Nanobody replacements against a saurian glycine N-acyltransferase-like protein

The surface this nanobody covered on the glycine N-acyltransferase-like protein from Sauria was a patch of helices, loops and strand, with aliphatic, aromatic and charged side chains. All structures and binding effects described here were computed by a model rather than measured.

Target: SSKLQLLESVLRKGLPETVLVCGAVMHINRGNPAQYEVVVDSWPEFKAVLTRPRKEVVKDNRDYYANLHAAFYREEDACRTLLENKDAVDWDKAFQLQGLQDGLYQAVKVMAEARSVHMEPYFYQAVLHPNAAMLCQN

Starting nanobody: QVQLQESGGGLVQAGGSLRLSCKASGIPFSRYLTTWYRQAPGKERELVALILPNGDTLTVDSVKGRFTISRDNVQNTVYLEMNNLKPEDTAVYYCNALGGYKGEKYWGQGTQVTVSS

Folding the sequences together gives this model.
Amino acid sequence: SSKLQLLESVLRKGLPETVLVCGAVMHINRGNPAQYEVVVDSWPEFKAVLTRPRKEVVKDNRDYYANLHAAFYREEDACRTLLENKDAVDWDKAFQLQGLQDGLYQAVKVMAEARSVHMEPYFYQAVLHPNAAMLCQN
Amino acid sequence: QVQLQESGGGLVQAGGSLRLSCKASGIPFSRYLTTWYRQAPGKERELVALILPNGDTLTVDSVKGRFTISRDNVQNTVYLEMNNLKPEDTAVYYCNALGGYKGEKYWGQGTQVTVSS
């Protein structure tokens, strides 16, 4: 769509910090083979953006590899609001979150601890593991 | 100790080609985001191309179709293949690696590319 093409253009100007979201949007704009979608806090003046697979793609609530998210933000509060939105992130499923910004991991860690979700950090990404009770609810 | 070493710069006529290399010691490029930047006299440093740990690449529009970034994990070297060079490509080209849990950044010393008309 024209909104996603404009988003790709805007994200390219924010490289390298935007690279993981920009890469996902590029694939969405080129046939969307992975069936990904974009969530923003507002448009066109977004302060946070997230990419993720459509929920229909992720068949196993423990399959974090299939449930890959990427994020970029301009304001820390917008990042927190987006990640706390249950329509944006389903914290009852395991997921992988990618992003290059230093504060992203700090924000995600706080949210994961509040929800008893285990966070495994890696280079430029983290894996989020809900506990067994949370996985059974879904 | 981490070191990034650029090479392959020089003087070339417009329309010509160069291949820049960035060889790393102390880190494996396969685990880092590697970026080529350039800085022309009197201008701010600008991103040119990048390669992710998984091998995906991005290039900016001004060099799309002319520049290609690649990585050799055995030689631990990232390349920038520059074709159809233009005078506006004249700049010092820098290699940057970003990675680690704390977002460690490393820079090379730069290599000069001069494109004559």

Numbering runs sequentially along each chain, without an antibody scheme. Each step was made on, and compared with, the best design so far, called the baseline.

1. Gly99Asp and Lys102Arg changed CDR3 residues that grazed target Phe123 and Asp102, respectively. The variant was predicted to lose affinity, and the baseline stayed. No reliable pose emerged to show which replacement was responsible.

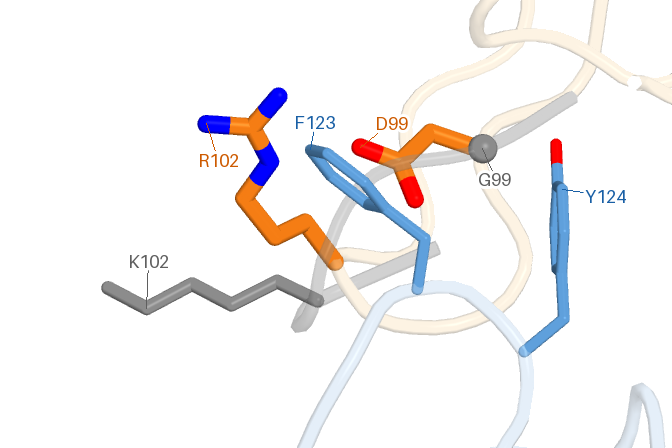
Gly99Asp and Lys102Arg with target Phe123 and Tyr124, showing old side chains in gray, new ones in orange and target residues in blue. Here and below, any dashes link polar atoms that lie close in one sampled model; only those that persist from model to model count as bonds in the text.

2. Asp56Gln removed a CDR2 charge in marginal contact with target His27. For this binder, it hindered predicted binding and was dropped. The complex could not be modelled with confidence, leaving the cause unclear.

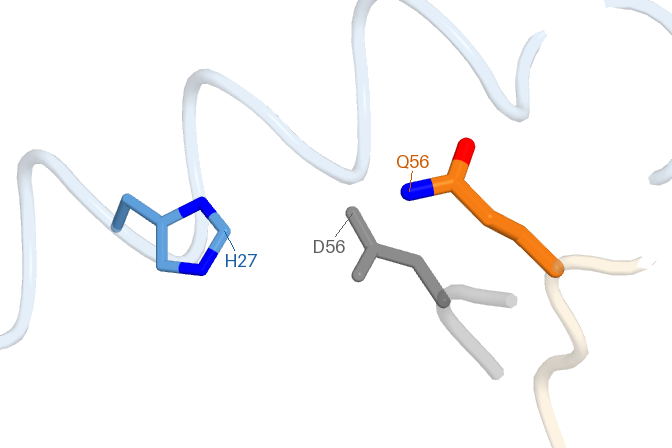
Asp56Gln with target His27.

3. Gly100Tyr and Gly103Arg added side chains where CDR3 skimmed target Phe123 and Asp102, respectively. As far as modelled binding went, the pair was roughly neutral and was not kept. Arg103 formed a salt bridge with target Asp102 and lay against Phe123, while Tyr100 made only glancing contacts. Binder Pro53 lost its packing against target Tyr124, perhaps cancelling the gains.

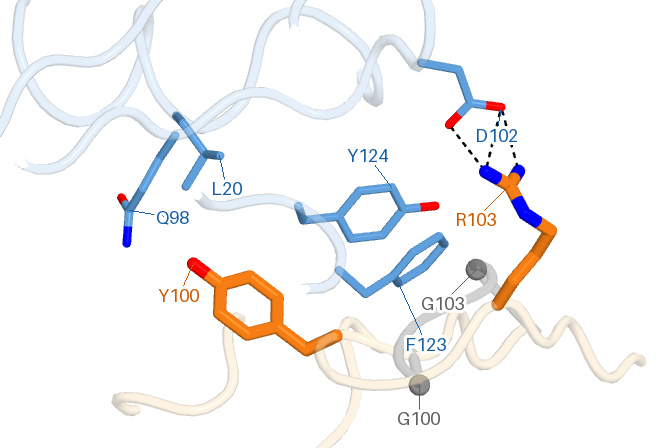
Gly100Tyr and Gly103Arg, with the old binder overlaid on the new pose, beside target Leu20, Gln98, Asp102, Phe123 and Tyr124.

4. Leu98Arg and Gly99Asp altered CDR3, where the leucine rested on target Leu100 and the glycine grazed Phe123. Together they greatly strengthened predicted binding and entered the baseline. Arg98 kept the Leu100 contact and added a salt bridge to target Glu17, while Asp99 settled against Phe123. Binder Tyr101 gained packing with target Tyr105 and Phe123, plus a backbone hydrogen bond to the latter. Arginine plausibly suited this spot because its aliphatic stem can cover a leucine while its tip reaches a carboxylate, although this step isolated neither replacement.

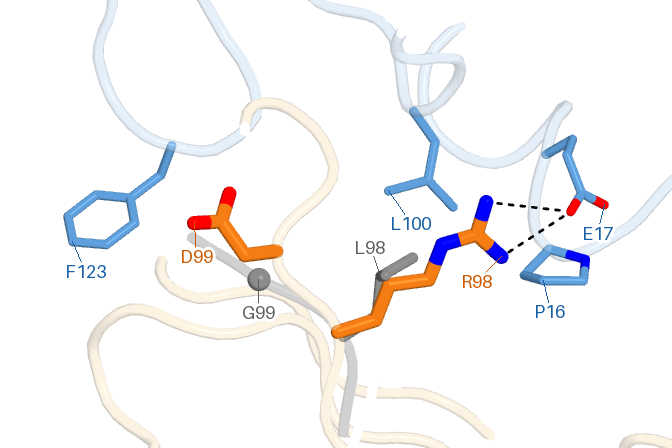
Leu98Arg and Gly99Asp with target Pro16, Glu17, Leu100 and Phe123.

5. Leu33Met changed a CDR1 residue packed against target Leu100, and Gly100Phe changed a CDR3 residue lightly touching target Leu100, Gln101, Asp102, Tyr105 and Phe123. The variant was expected to keep about the baseline's affinity and was set aside. Met33 shifted to target Val19, and Phe100 met Leu20, Leu100 and Tyr124. Binder Asp56 and Leu58 gained contacts, but Arg31 and Pro53 lost theirs and Arg98 lost its salt bridge, suggesting an even trade.

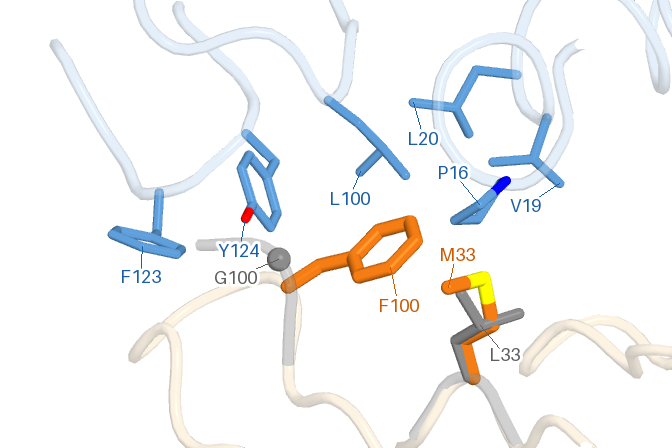
Leu33Met and Gly100Phe, with the old binder overlaid on the new pose, beside target Pro16, Val19, Leu20, Leu100, Phe123 and Tyr124.

6. Leu58Val shortened a CDR2 side chain lying on target Leu15 and Met26, while Arg98Asn replaced the CDR3 partner of target Glu17 and Leu100. For this binder, the pair severely hindered computed binding and was discarded. There was no dependable pose, and either replacement could have contributed.

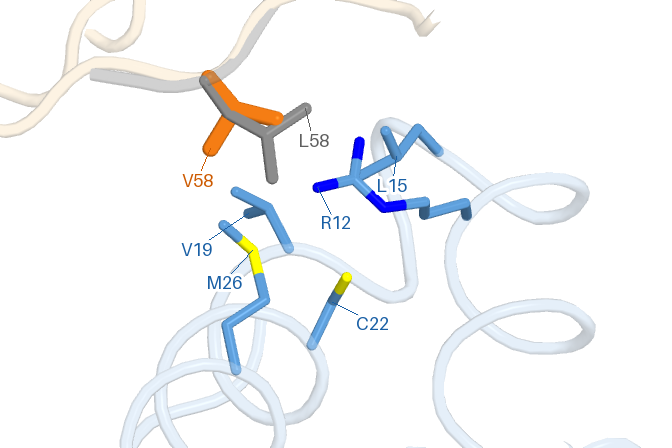
Leu58Val with target Arg12, Leu15, Val19, Cys22 and Met26.

7. Arg98Ser changed only the arginine contacting target Glu17 and Leu100. For predicted binding, it was highly detrimental, so Arg98 stayed. The binder could not be placed confidently. Serine, short and uncharged, probably could supply neither the salt bridge nor the packing.

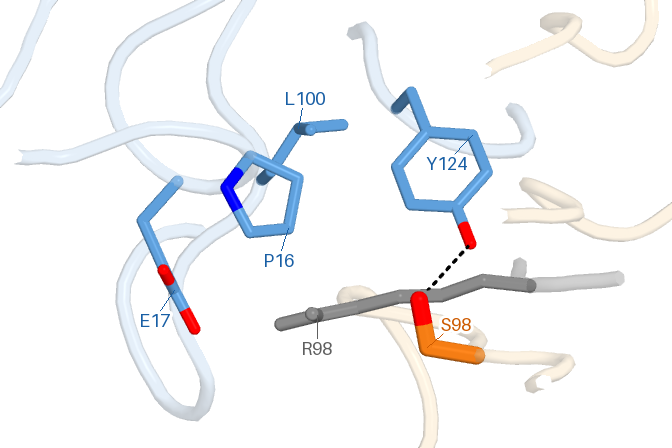
Arg98Ser with target Pro16, Glu17, Leu100 and Tyr124.

8. Pro53Ser replaced a CDR2 proline that sat against target Tyr124. It greatly strengthened modelled binding and joined the baseline. Ser53 kept that packing and added hydrogen bonding to Tyr124, including a backbone interaction. Binder Leu52 also reached Tyr124, and Gly100 gained a backbone hydrogen bond with target Phe123. Serine offers a hydroxyl and a backbone NH, both absent from proline, which likely allowed a closer fit.

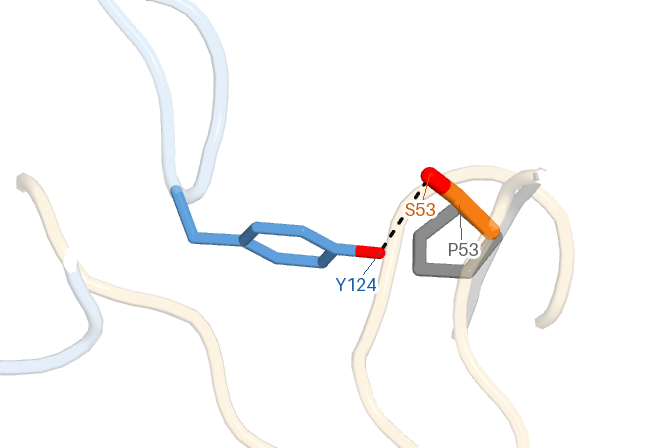
Pro53Ser with target Tyr124.

9. Gly100Ala added a methyl group where the CDR3 backbone now hydrogen-bonded to the backbones of target Asp102 and Phe123. The variant was predicted to lose affinity, so glycine remained. Ala100 packed against target Leu100, Tyr105 and Tyr124 and held the Phe123 bond, but lost the Asp102 bond. Larger residues had been tolerated in paired replacements on earlier baselines, so glycine's advantage may have depended on this newer backbone arrangement.

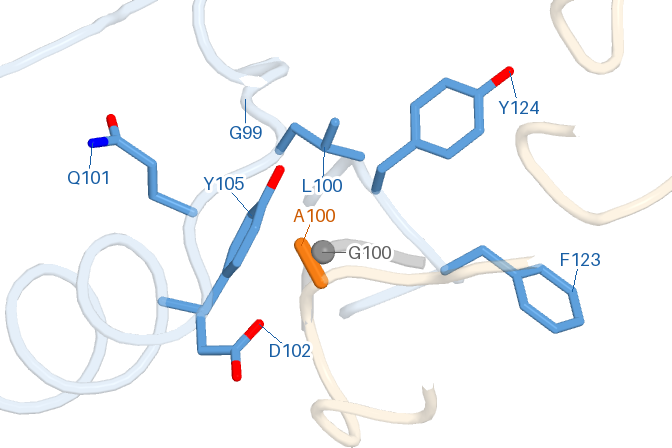
Gly100Ala with target Gly99, Leu100, Gln101, Asp102, Tyr105, Phe123 and Tyr124.

10. Tyr32Trp in CDR1 and Asp99Trp in CDR3 enlarged residues that both leaned on target Phe123. For this binder, they sharply hindered predicted binding and were dropped. Trp99 still met Phe123, but Trp32 had no consistent contact, and binder Gly100 lost its backbone bonds to target Asp102 and Phe123. The combined bulk may have displaced CDR3, outweighing new contacts by binder Leu58 and Arg98.

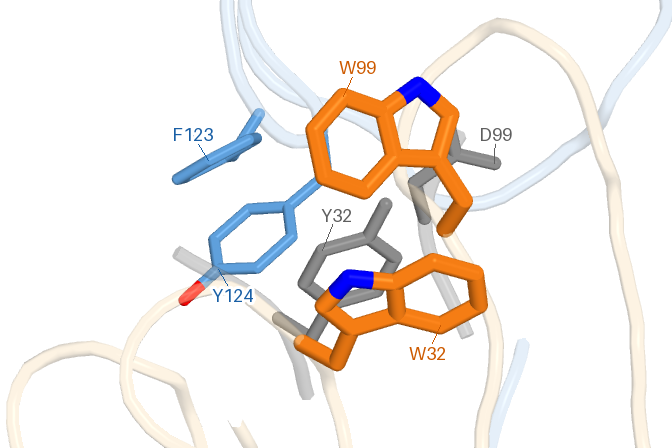
Tyr32Trp and Asp99Trp with target Phe123 and Tyr124.

11. Arg98Asn, this time alone, replaced the side chain spanning target Glu17 and Leu100. As far as computed binding went, it was strongly detrimental and was not adopted. No trustworthy pose resulted, but a short, neutral amide apparently could not stand in for arginine, even with binder Leu58 intact.

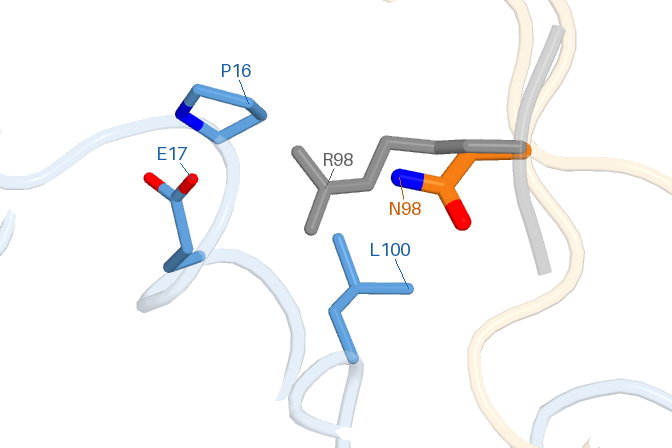
Arg98Asn with target Pro16, Glu17 and Leu100.

12. Tyr101Phe removed the hydroxyl from a CDR3 residue that lay against target Tyr105, Pro121 and Phe123 and bonded to the Phe123 backbone. It greatly weakened predicted binding, so tyrosine stayed. Phe101 kept Tyr105 but traded the other contacts for target Gly99, Leu104, Met119, Tyr124, Gln125 and Ala126. Binder Leu52, Arg98 and Gly100 also lost interactions. The less polar ring seemingly settled elsewhere and disturbed the surrounding interface.

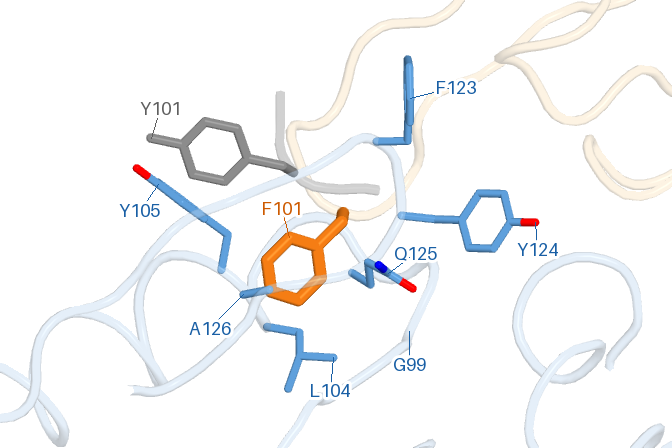
Tyr101Phe with target Gly99, Leu104, Tyr105, Phe123, Tyr124, Gln125 and Ala126.

13. Arg31Gly removed a CDR1 side chain resting on target Phe123, and Leu52Ile reshaped a CDR2 contact with target Val19, Leu20 and Tyr124. The variant was expected to keep roughly the baseline's affinity and was not carried forward. Both new residues only brushed the target, suggesting that close packing there was dispensable.

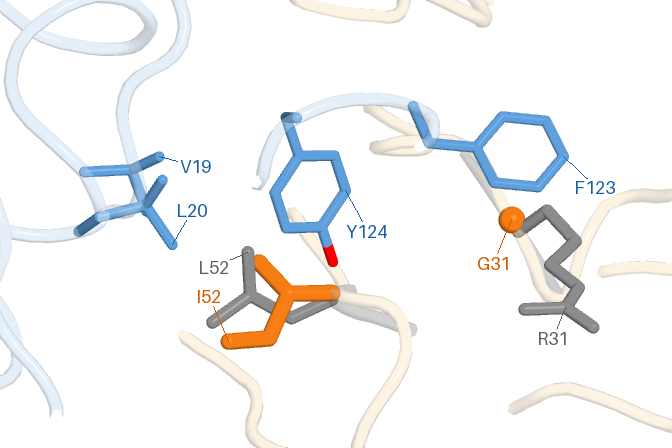
Arg31Gly and Leu52Ile with target Val19, Leu20, Phe123 and Tyr124.

14. Tyr101Trp and Lys102Tyr changed the CDR3 ring seated on target Tyr105, Pro121 and Phe123, and the lysine grazing target Asp102. For this binder, the pair greatly hindered modelled binding and was discarded. Trp101 preserved the tyrosine's contacts and added target Met119, Tyr102 skimmed Pro121, and binder Arg98 gained a hydrogen bond to the target Leu100 backbone. These contacts did not explain the loss.

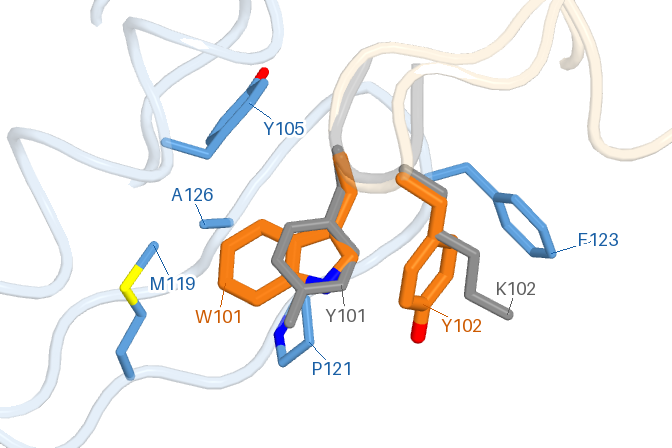
Tyr101Trp and Lys102Tyr with target Tyr105, Met119, Pro121, Phe123 and Ala126.

15. Arg98Met put a long, uncharged side chain in place of the arginine engaging target Glu17 and Leu100. For predicted binding, it was severely detrimental, and the baseline stood. No convincing pose was found. Length alone apparently did not suffice, which pointed to a role for the charged tip.

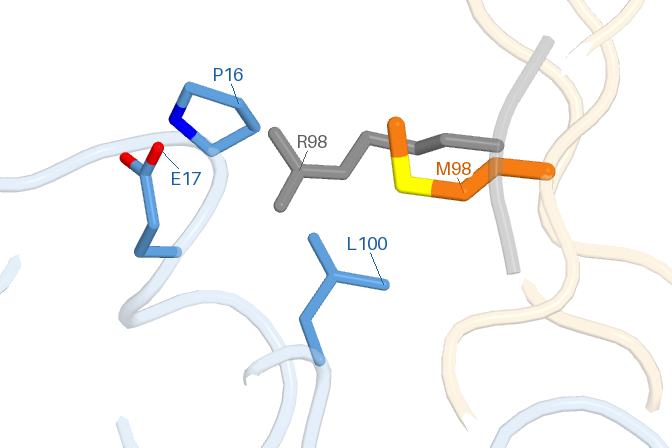
Arg98Met with target Pro16, Glu17 and Leu100.

The best design came from step 8 and carried Pro53Ser, Leu98Arg and Gly99Asp. It was predicted to bind far better than the start, with moderate confidence in its modelled interface.

Final nanobody: QVQLQESGGGLVQAGGSLRLSCKASGIPFSRYLTTWYRQAPGKERELVALILSNGDTLTVDSVKGRFTISRDNVQNTVYLEMNNLKPEDTAVYYCNARDGYKGEKYWGQGTQVTVSS

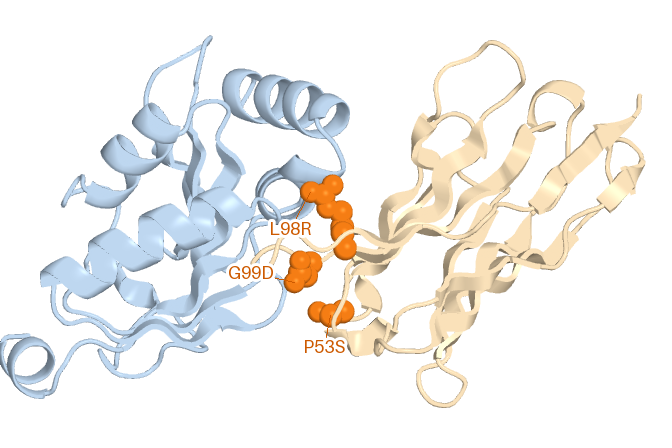
The final complex, with the target pale blue, the binder pale orange and side chains differing from the start as orange spheres.

Overall, the predictions favored arginine at binder position 98, reaching target Glu17 while covering Leu100, and serine at 53, hydrogen-bonding to target Tyr124. They also favored binder Gly100 and Tyr101, which paired with the target backbone while the tyrosine ring rested among Tyr105, Pro121 and Phe123. Binder Asp99 accompanied the first gain but was never tested alone. Binder leucines 47, 50 and 58 supplied nonpolar cover for target Leu15, Pro16 and Val19, while positions 31 and 52 appeared more forgiving.

On the binder, the predictions disfavored serine, asparagine or methionine at 98, phenylalanine at 101, glutamine at 56, and alanine at 100 once the backbone bonds had formed. They also argued against paired bulky aromatic replacements at 32 and 99 or at 101 and 102. Extra packing was a poor guide to predicted affinity, especially when it cost backbone hydrogen bonds.